Side-chain swaps in a minibinder against chorismate mutase

The target is chorismate mutase from Eubacteriales.

Target sequence: MNLEECRTRIDQIDEKILELYLERMNTVIEVAKYKKEQNLPVLHPKREQEIIVKQRSKAPEELKQYVEALYQTLMETSRAYQNELLK

Starting binder sequence: SELVEEAYEILEILEGDPDDEFIIKYASEYLDDFLEEAEEEGVDPDETRDVERRYRRLLRRARRRLRRARQ

Here is the predicted structure of the unmutated complex.
């Protein structure tokens, strides 16, 4: 596979990542709406920790630190958005 | 309880991980959150104490290994 083919494949993958991320964020919004209606706090640190630990465990050893970092960012952006919505 | 079952599942994953810094970071934060939530939900004290004991043992072992590796 040459460089042009790699770039094309990465672009295709990035489209899928974006689609899944937006779907994830929409689901997070639905959770935030229920929390607002029930006057519940946004923060779920134990659940977030469980997700990070589990997803890291599924990755090949050489990618574990990068999967961990990815999910940390997913949690950070989800918390920021939920907090803004519940404001 | 689902809370205790999840705690044991996470413990098993952490016990299998070779990265002591990762273990220390996540086990310590997770245990604190677990103890708070277990109290709020009225989890059986015997189960809570067993989870706490196992997590603290994991942390002690990981911290000892990390100190030895840095010498």
């Amino acid at each position: 596979m040459n460089l042009e083919e790699c770039r094309t494949r990465i672009d295709q993958i990035d489209e899928k990542i974006l689609e899944l991320y937006l779907e994830r964020m929409n689901t997070v919004i639905e959770v935030a709406k229920y929390k607002k209606e029930q006057n519940l706090p946004v923060l779920h640190p134990k659940r977030e920790q469980e997700i990070i630990v589990k997803q890291r465990s599924k990755a090949p050893e050489e990618l574990k630190q990068y999967v961990e970092a990815l999910y940390q960012t997913l949690m950070e952006t989800s918390r920021a958005y939920q907090n803004e919505l519940l404001k | 309880s689902e809370l205790v079952e999840e705690a044991y599942e996470i413990l098993e994953i952490l016990e299998g991980d070779p990265d002591d810094e990762f273990i220390i970071k996540y086990a310590s934060e997770y245990l604190d959150d677990f103890l708070e939530e277990a109290e709020e939900e009225g989890v059986d004290p015997d189960e809570t104490r067993d989870v706490e004991r196992r997590y603290r043992r994991l942390l002690r072992r990981a911290r000892r290994r990390l100190r030895r590796a840095r010498q």

All structures and binding outcomes here are computed predictions, not measurements.

How does a mutant with Leu14→Val, Asp17→Arg and Phe34→Leu compare with the starting binder, the first reference? Leu14 rests on the target's Val53, Asp17 forms a salt bridge with target Arg56, and Phe34 grazes target Lys46. The mutant ranks far worse and is dropped. It cannot be placed reliably on the target, so its contacts are unknown. Repulsion between the new Arg17 and target Arg56 is plausible, but no swap is tested alone.

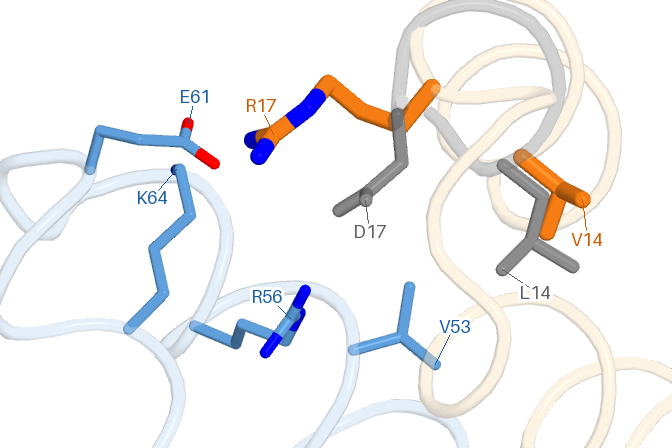
Asp17→Arg and Leu14→Val are overlaid on the reference's pose, with old side chains gray, new ones orange, and target Val53, Arg56, Glu61 and Lys64 blue. In every panel, a dashed line is a polar contact in that particular model; only those that persist from model to model count as bonds in the text.

What follows from Glu6→Asp, Ile10→Thr and Pro18→Ser? In the binder's first helix, Glu6 pairs with target Lys54, and Ile10 lies against target Glu50, Val53 and Lys54. Pro18, in the loop, brushes target Glu61. The ranking hardly moves, so the reference stays. Asp6 loses the salt bridge and Thr10 makes only faint contact, while Ser18 hydrogen-bonds to target Glu61. That gain may offset the losses.

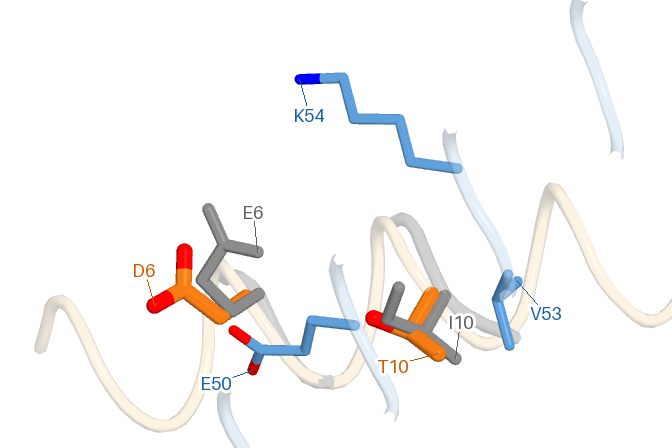
Ile10→Thr and Glu6→Asp are shown with target Glu50, Val53 and Lys54.

Where do Glu6→Gln, Glu9→Gln and Tyr26→Arg leave the design? Both glutamates pair with target Lys54. Tyr26, in the second helix, covers the target's Gln49, Ile52, Val53 and Glu68 and hydrogen-bonds to its Glu68 and Gln72. This mutant ranks worse. Arg26 pairs with target Glu68 but leaves Gln49, and the salt bridges to target Lys54 vanish, although Gln6 hydrogen-bonds to target Lys46. Losing either the ring or the acidic charges could be responsible.

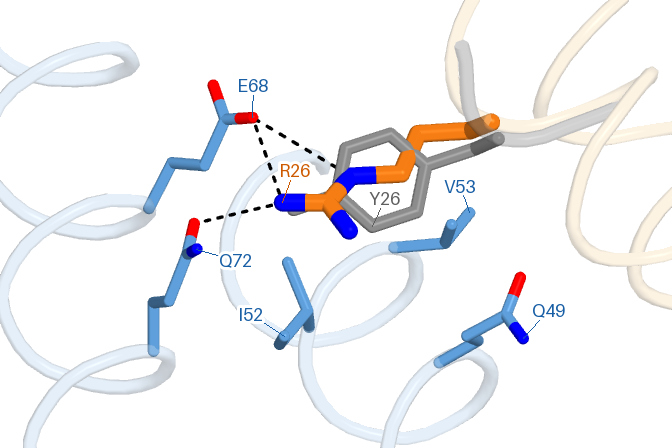
Tyr26→Arg is shown among target Gln49, Ile52, Val53, Glu68 and Gln72.

What about Glu6→Asp with Glu29→Met and Asp33→Ser? Glu6 bridges to target Lys54. On the second helix, Glu29 grazes target Gln49, while Asp33 hydrogen-bonds to it and leans on target Lys46. The mutant ranks better and becomes the reference. Met29 and Ser33 keep much the same contacts, while the salt bridges from positions 6 and 37 and Tyr26's hydrogen bond to target Glu68 disappear. The contacts do not explain the gain.

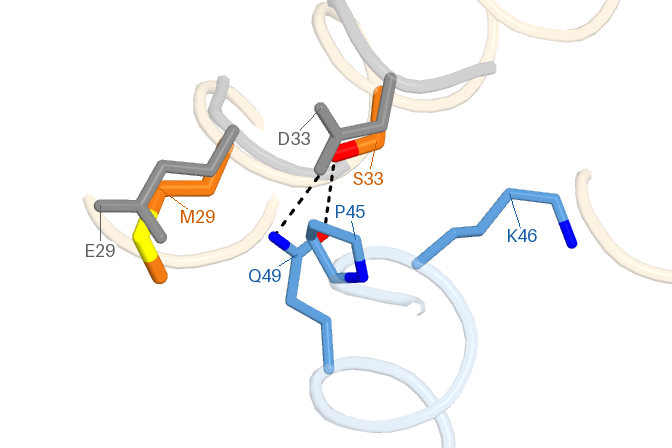
Asp33→Ser and Glu29→Met appear beside target Pro45, Lys46 and Gln49.

How does Glu37→Asp fare on its own? Glu37, further along the second helix, lies against target Lys46. The result is about level with the reference, and the swap is not kept. Asp37 still reaches that lysine, which suggests that either length of acidic side chain serves here.

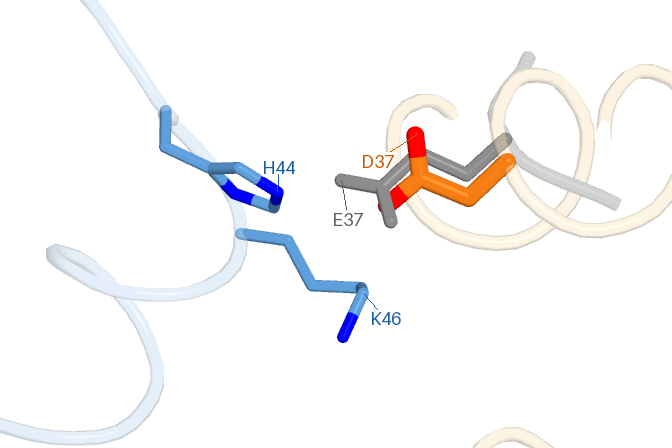
Glu37→Asp is shown with target His44 and Lys46.

What does Pro18→Arg do? The loop proline makes only glancing contact with target Glu61. With this swap the design ranks better, and Arg18 is carried forward. The arginine settles against that glutamate. Its reach and positive charge probably suit the acidic site, although no salt bridge is predicted.

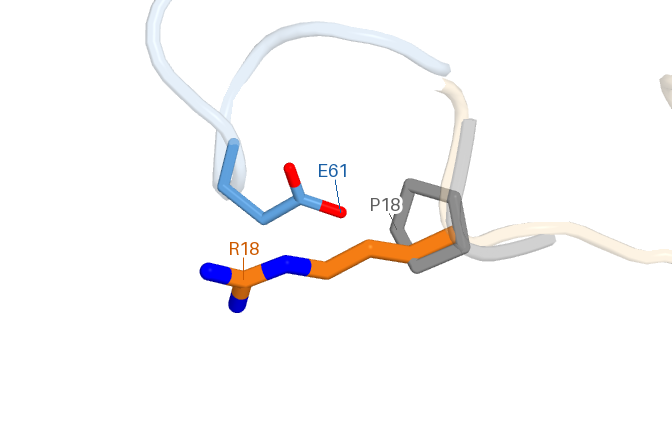
Pro18→Arg appears next to target Glu61.

How do Glu9→Trp, Phe22→Asn and Tyr26→His compare with this reference? Glu9 pairs with target Lys54. On the second helix, Phe22 covers target Val53, Arg56 and Glu68, while Tyr26 covers target Gln49, Ile52 and Val53 and hydrogen-bonds to Gln72. Together the swaps rank far worse. Trp9 rests on the lysine without a charge pair, Asn22 retains only target Arg56, and His26 finds new hydrogen bonds but loses target Ile52 and Gln72. Reduced cover over the target's nonpolar patch is a likely cause.

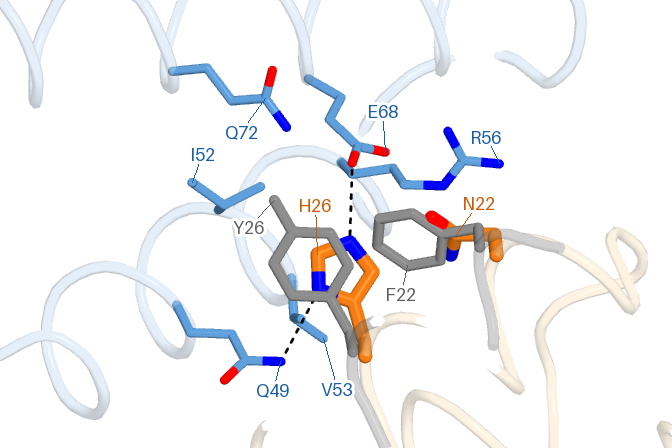
Tyr26→His and Phe22→Asn are drawn with target Gln49, Ile52, Val53, Arg56, Glu68 and Gln72.

What happens with Ile13→Met, Arg18→Gln and Tyr26→Leu? Ile13, in the first helix, sits on target Val53 and Lys54, Arg18 meets target Glu61, and Tyr26 spans target Gln49, Ile52, Val53 and Gln72. The mutant ranks far worse than the reference. Met13 and Gln18 keep their predecessors' partners, but Leu26 misses target Ile52 and Gln72. Leucine may be too short to replace tyrosine, though the lost charge at 18 and the new shape at 13 could also matter.

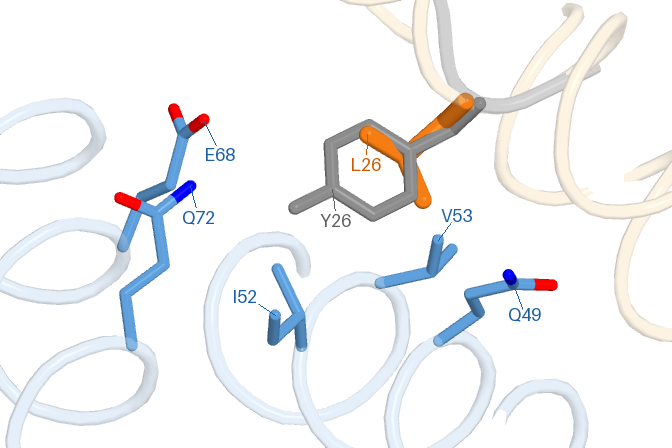
Tyr26→Leu is shown with target Gln49, Ile52, Val53, Glu68 and Gln72.

Where does a mutant with Leu3→Glu, Asp19→Asn and Ser28→Ala land? Leu3, in the first helix, touches target Lys46, the loop's Asp19 pairs with target Arg56, and Ser28, in the second helix, has no lasting target contact. It ranks better and takes over as the reference. Glu3 and Ala28 have no steady partner, and Asn19 only grazes the arginine. However, target Lys46 gains salt bridges from binder Asp6 and Glu37 and a hydrogen bond from binder Tyr30. This network may explain the gain, which cannot be assigned to one swap.

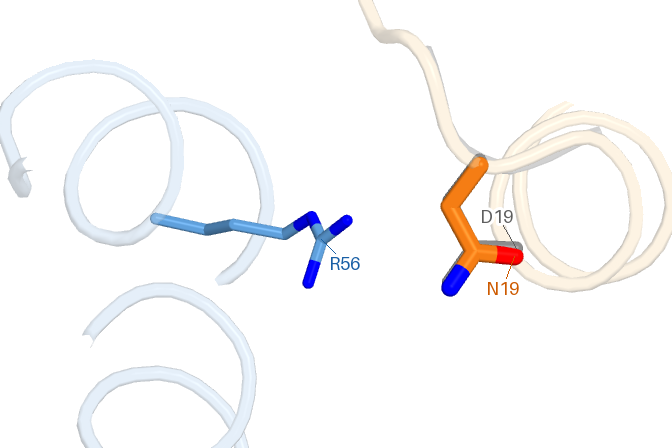
Asp19→Asn appears beside target Arg56.

What is the effect of Ile13→His, Tyr30→Met and Ser33→Ala? Ile13 rests on target Val53 and Lys54. On the second helix, Tyr30 hydrogen-bonds to target Lys46 and Glu50, and Ser33 to target Gln49. The combination ranks far worse. His13 adds a hydrogen bond to target Ser57, but Met30 and Ala33 make contact without hydrogen bonds, and Asp6 loses its salt bridge. Removing the hydroxyl groups probably disrupts the polar network, and histidine may suit the target's valine poorly.

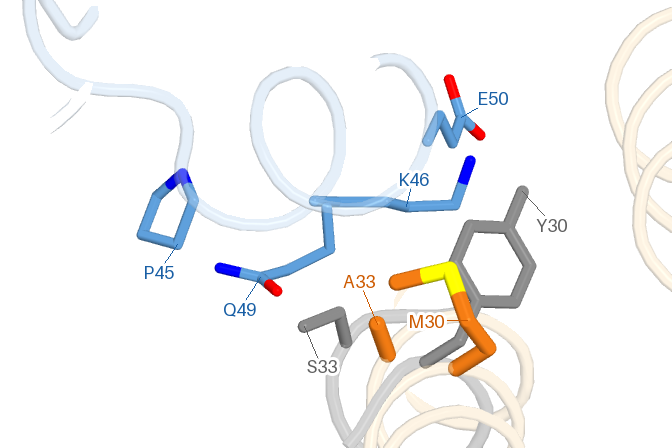
Tyr30→Met and Ser33→Ala are shown with target Pro45, Lys46, Gln49 and Glu50.

How does the design respond to Asp6→Pro? Asp6 pairs with target Lys46 but also sits near the like-charged target Glu50. The mutant ranks about the same, and Asp6 stays. Pro6 only brushes both residues, while binder Phe34 comes to rest on the lysine. That contact and relief from repulsion may balance the missing salt bridge.

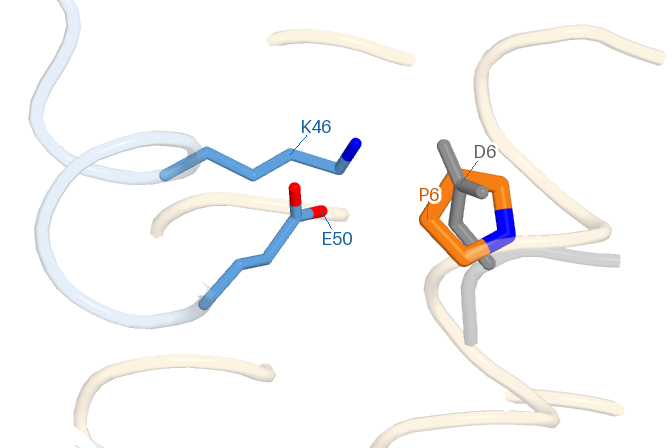
Asp6→Pro is drawn with target Lys46 and Glu50.

What comes of Ile10→Lys, Arg18→Asp and Asn19→Tyr? Ile10 lies against target Glu50, Val53 and Lys54, Arg18 meets target Glu61, and Asn19 grazes target Arg56. This set ranks far worse. No dependable bound arrangement is predicted, so there are no contacts to compare. Lys10 would put a positive charge by target Val53 and Lys54, and Asp18 a negative one by target Glu61, and either could be costly.

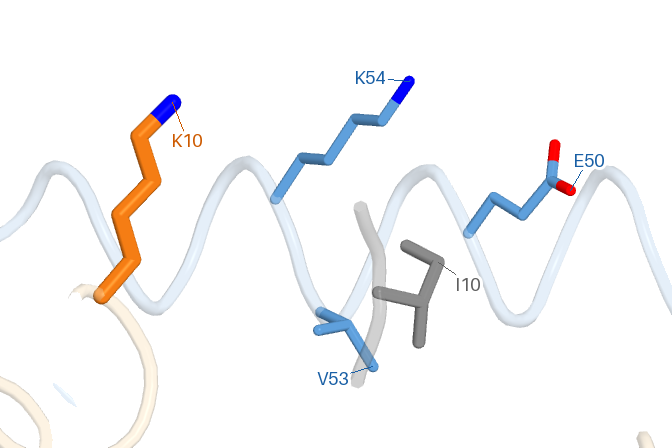
Ile10→Lys is overlaid on the reference's pose beside target Glu50, Val53 and Lys54.

And what of Asp6→Tyr alone? The aspartate again starts out paired with target Lys46 and close to target Glu50. The swap ranks worse. Tyr6 makes only faint contact with either. Since proline also gives up the salt bridge at no evident cost, that loss alone is an unlikely explanation. Perhaps the bulky ring finds no snug fit and brings nothing in return.

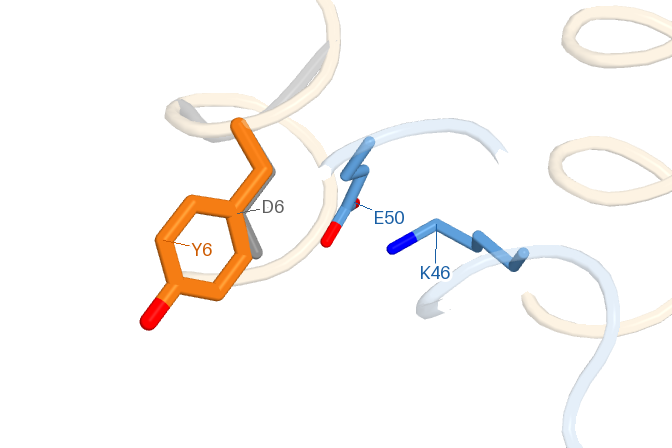
Asp6→Tyr is drawn with target Lys46 and Glu50.

How do Ile10→Leu, Phe22→Met and Tyr26→Phe perform? All three original residues touch target Val53, with Ile10 also reaching the target's Glu50 and Lys54, Phe22 its Arg56 and Glu68, and Tyr26 its Gln49, Ile52 and Gln72. The mutant ranks far worse, conservative as the swaps look. Leu10 loses target Lys54, Met22 keeps only target Arg56, and Phe26 stays packed but cannot hydrogen-bond to target Gln72. The network around target Lys46 also thins. Exact shape and the hydroxyl may both matter, but their shares are unresolved.

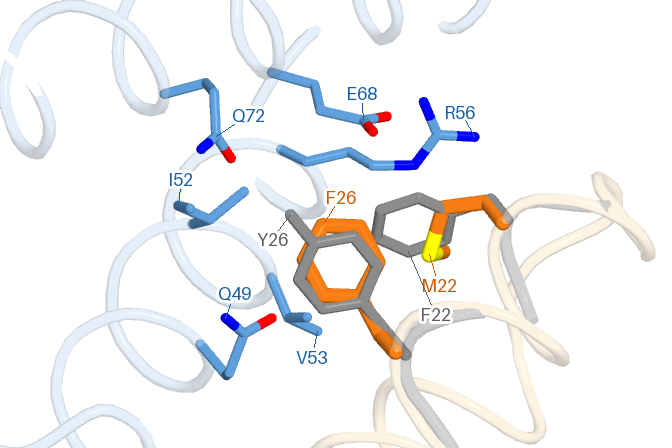
Tyr26→Phe and Phe22→Met appear among target Gln49, Ile52, Val53, Arg56, Glu68 and Gln72.

What does Tyr26→Ser do by itself? The tyrosine lies across target Gln49, Ile52 and Val53 and hydrogen-bonds to target Gln72. This single swap ranks far worse. Ser26 reaches only target Gln49, to which it hydrogen-bonds, and binder Asp6, Tyr30 and Ser33 lose polar links. The drop belongs to position 26, and it suggests that a hydroxyl is not enough without the ring's bulk and reach.

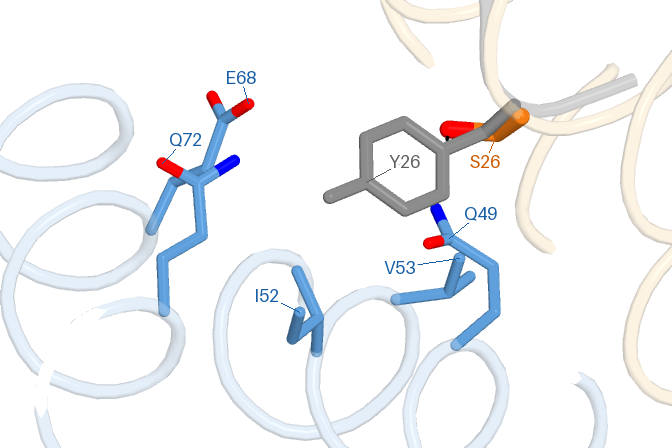
Tyr26→Ser is shown with target Gln49, Ile52, Val53, Glu68 and Gln72.

Where do Ile13→Gln, Arg18→Glu and Met29→Ala rank? Ile13 sits on target Val53 and Lys54, Arg18 lies against target Glu61, and Met29 brushes target Gln49. They rank far worse, leaving the reference in place. Gln13 trades target Val53 for Ser57, Glu18 brings a like charge near target Glu61, and Ala29 keeps a faint contact. Lost nonpolar packing and charge repulsion are both plausible causes.

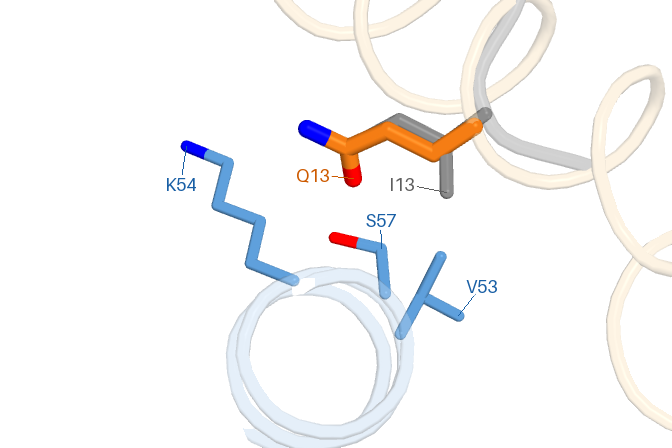
Ile13→Gln appears with target Val53, Lys54 and Ser57.

The best design overall carries Leu3→Glu, Glu6→Asp, Pro18→Arg, Asp19→Asn, Ser28→Ala, Glu29→Met and Asp33→Ser. It ranks far better than the start, and its interface is predicted with confidence.

Final binder sequence: SEEVEDAYEILEILEGDRNDEFIIKYAAMYLDSFLEEAEEEGVDPDETRDVERRYRRLLRRARRRLRRARQ

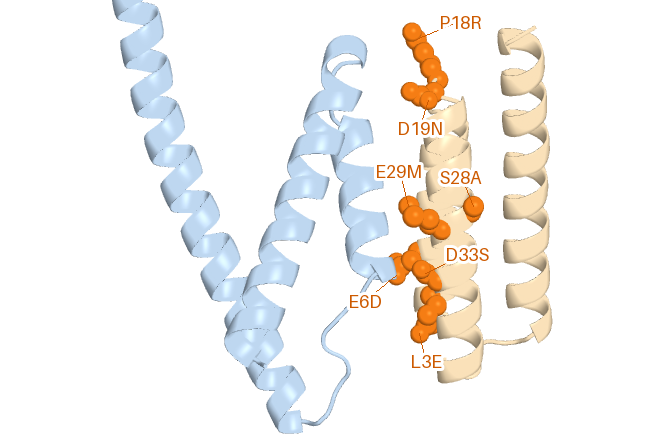
The final complex shows the target in pale blue and the binder in pale orange, with side chains that differ from the start as orange spheres.

The predictions favor a binder that surrounds the target's Val53 with Ile10, Ile13, Leu14, Phe22 and Tyr26. The evidence is clearest for tyrosine at 26, which also reaches target Ile52 and Gln72: every mutant replacing it ranks worse or far worse. Branched nonpolar residues at 10, 13 and 14 and an aromatic ring at 22 are supported only by combined swaps, and threonine at 10 is tolerated in one combination.

Around that core, the predictions favor complementary polar groups. Arginine at 18, facing target Glu61, is the only gain isolated to one swap. The best design also presents acids at 9, 17 and 37 to the target's Lys54, Arg56 and Lys46, respectively, and hydroxyl-bearing Tyr30 and Ser33 to its Lys46, Gln49 and Glu50 patch. Position 37 accepts either acid, and position 6 accepts aspartate or proline but fares worse with tyrosine. The modelled results argue against shrinking Tyr26 and, less directly, against removing the rings at 22 and 30 or placing a positive charge at 10 or 17 or a negative one at 18.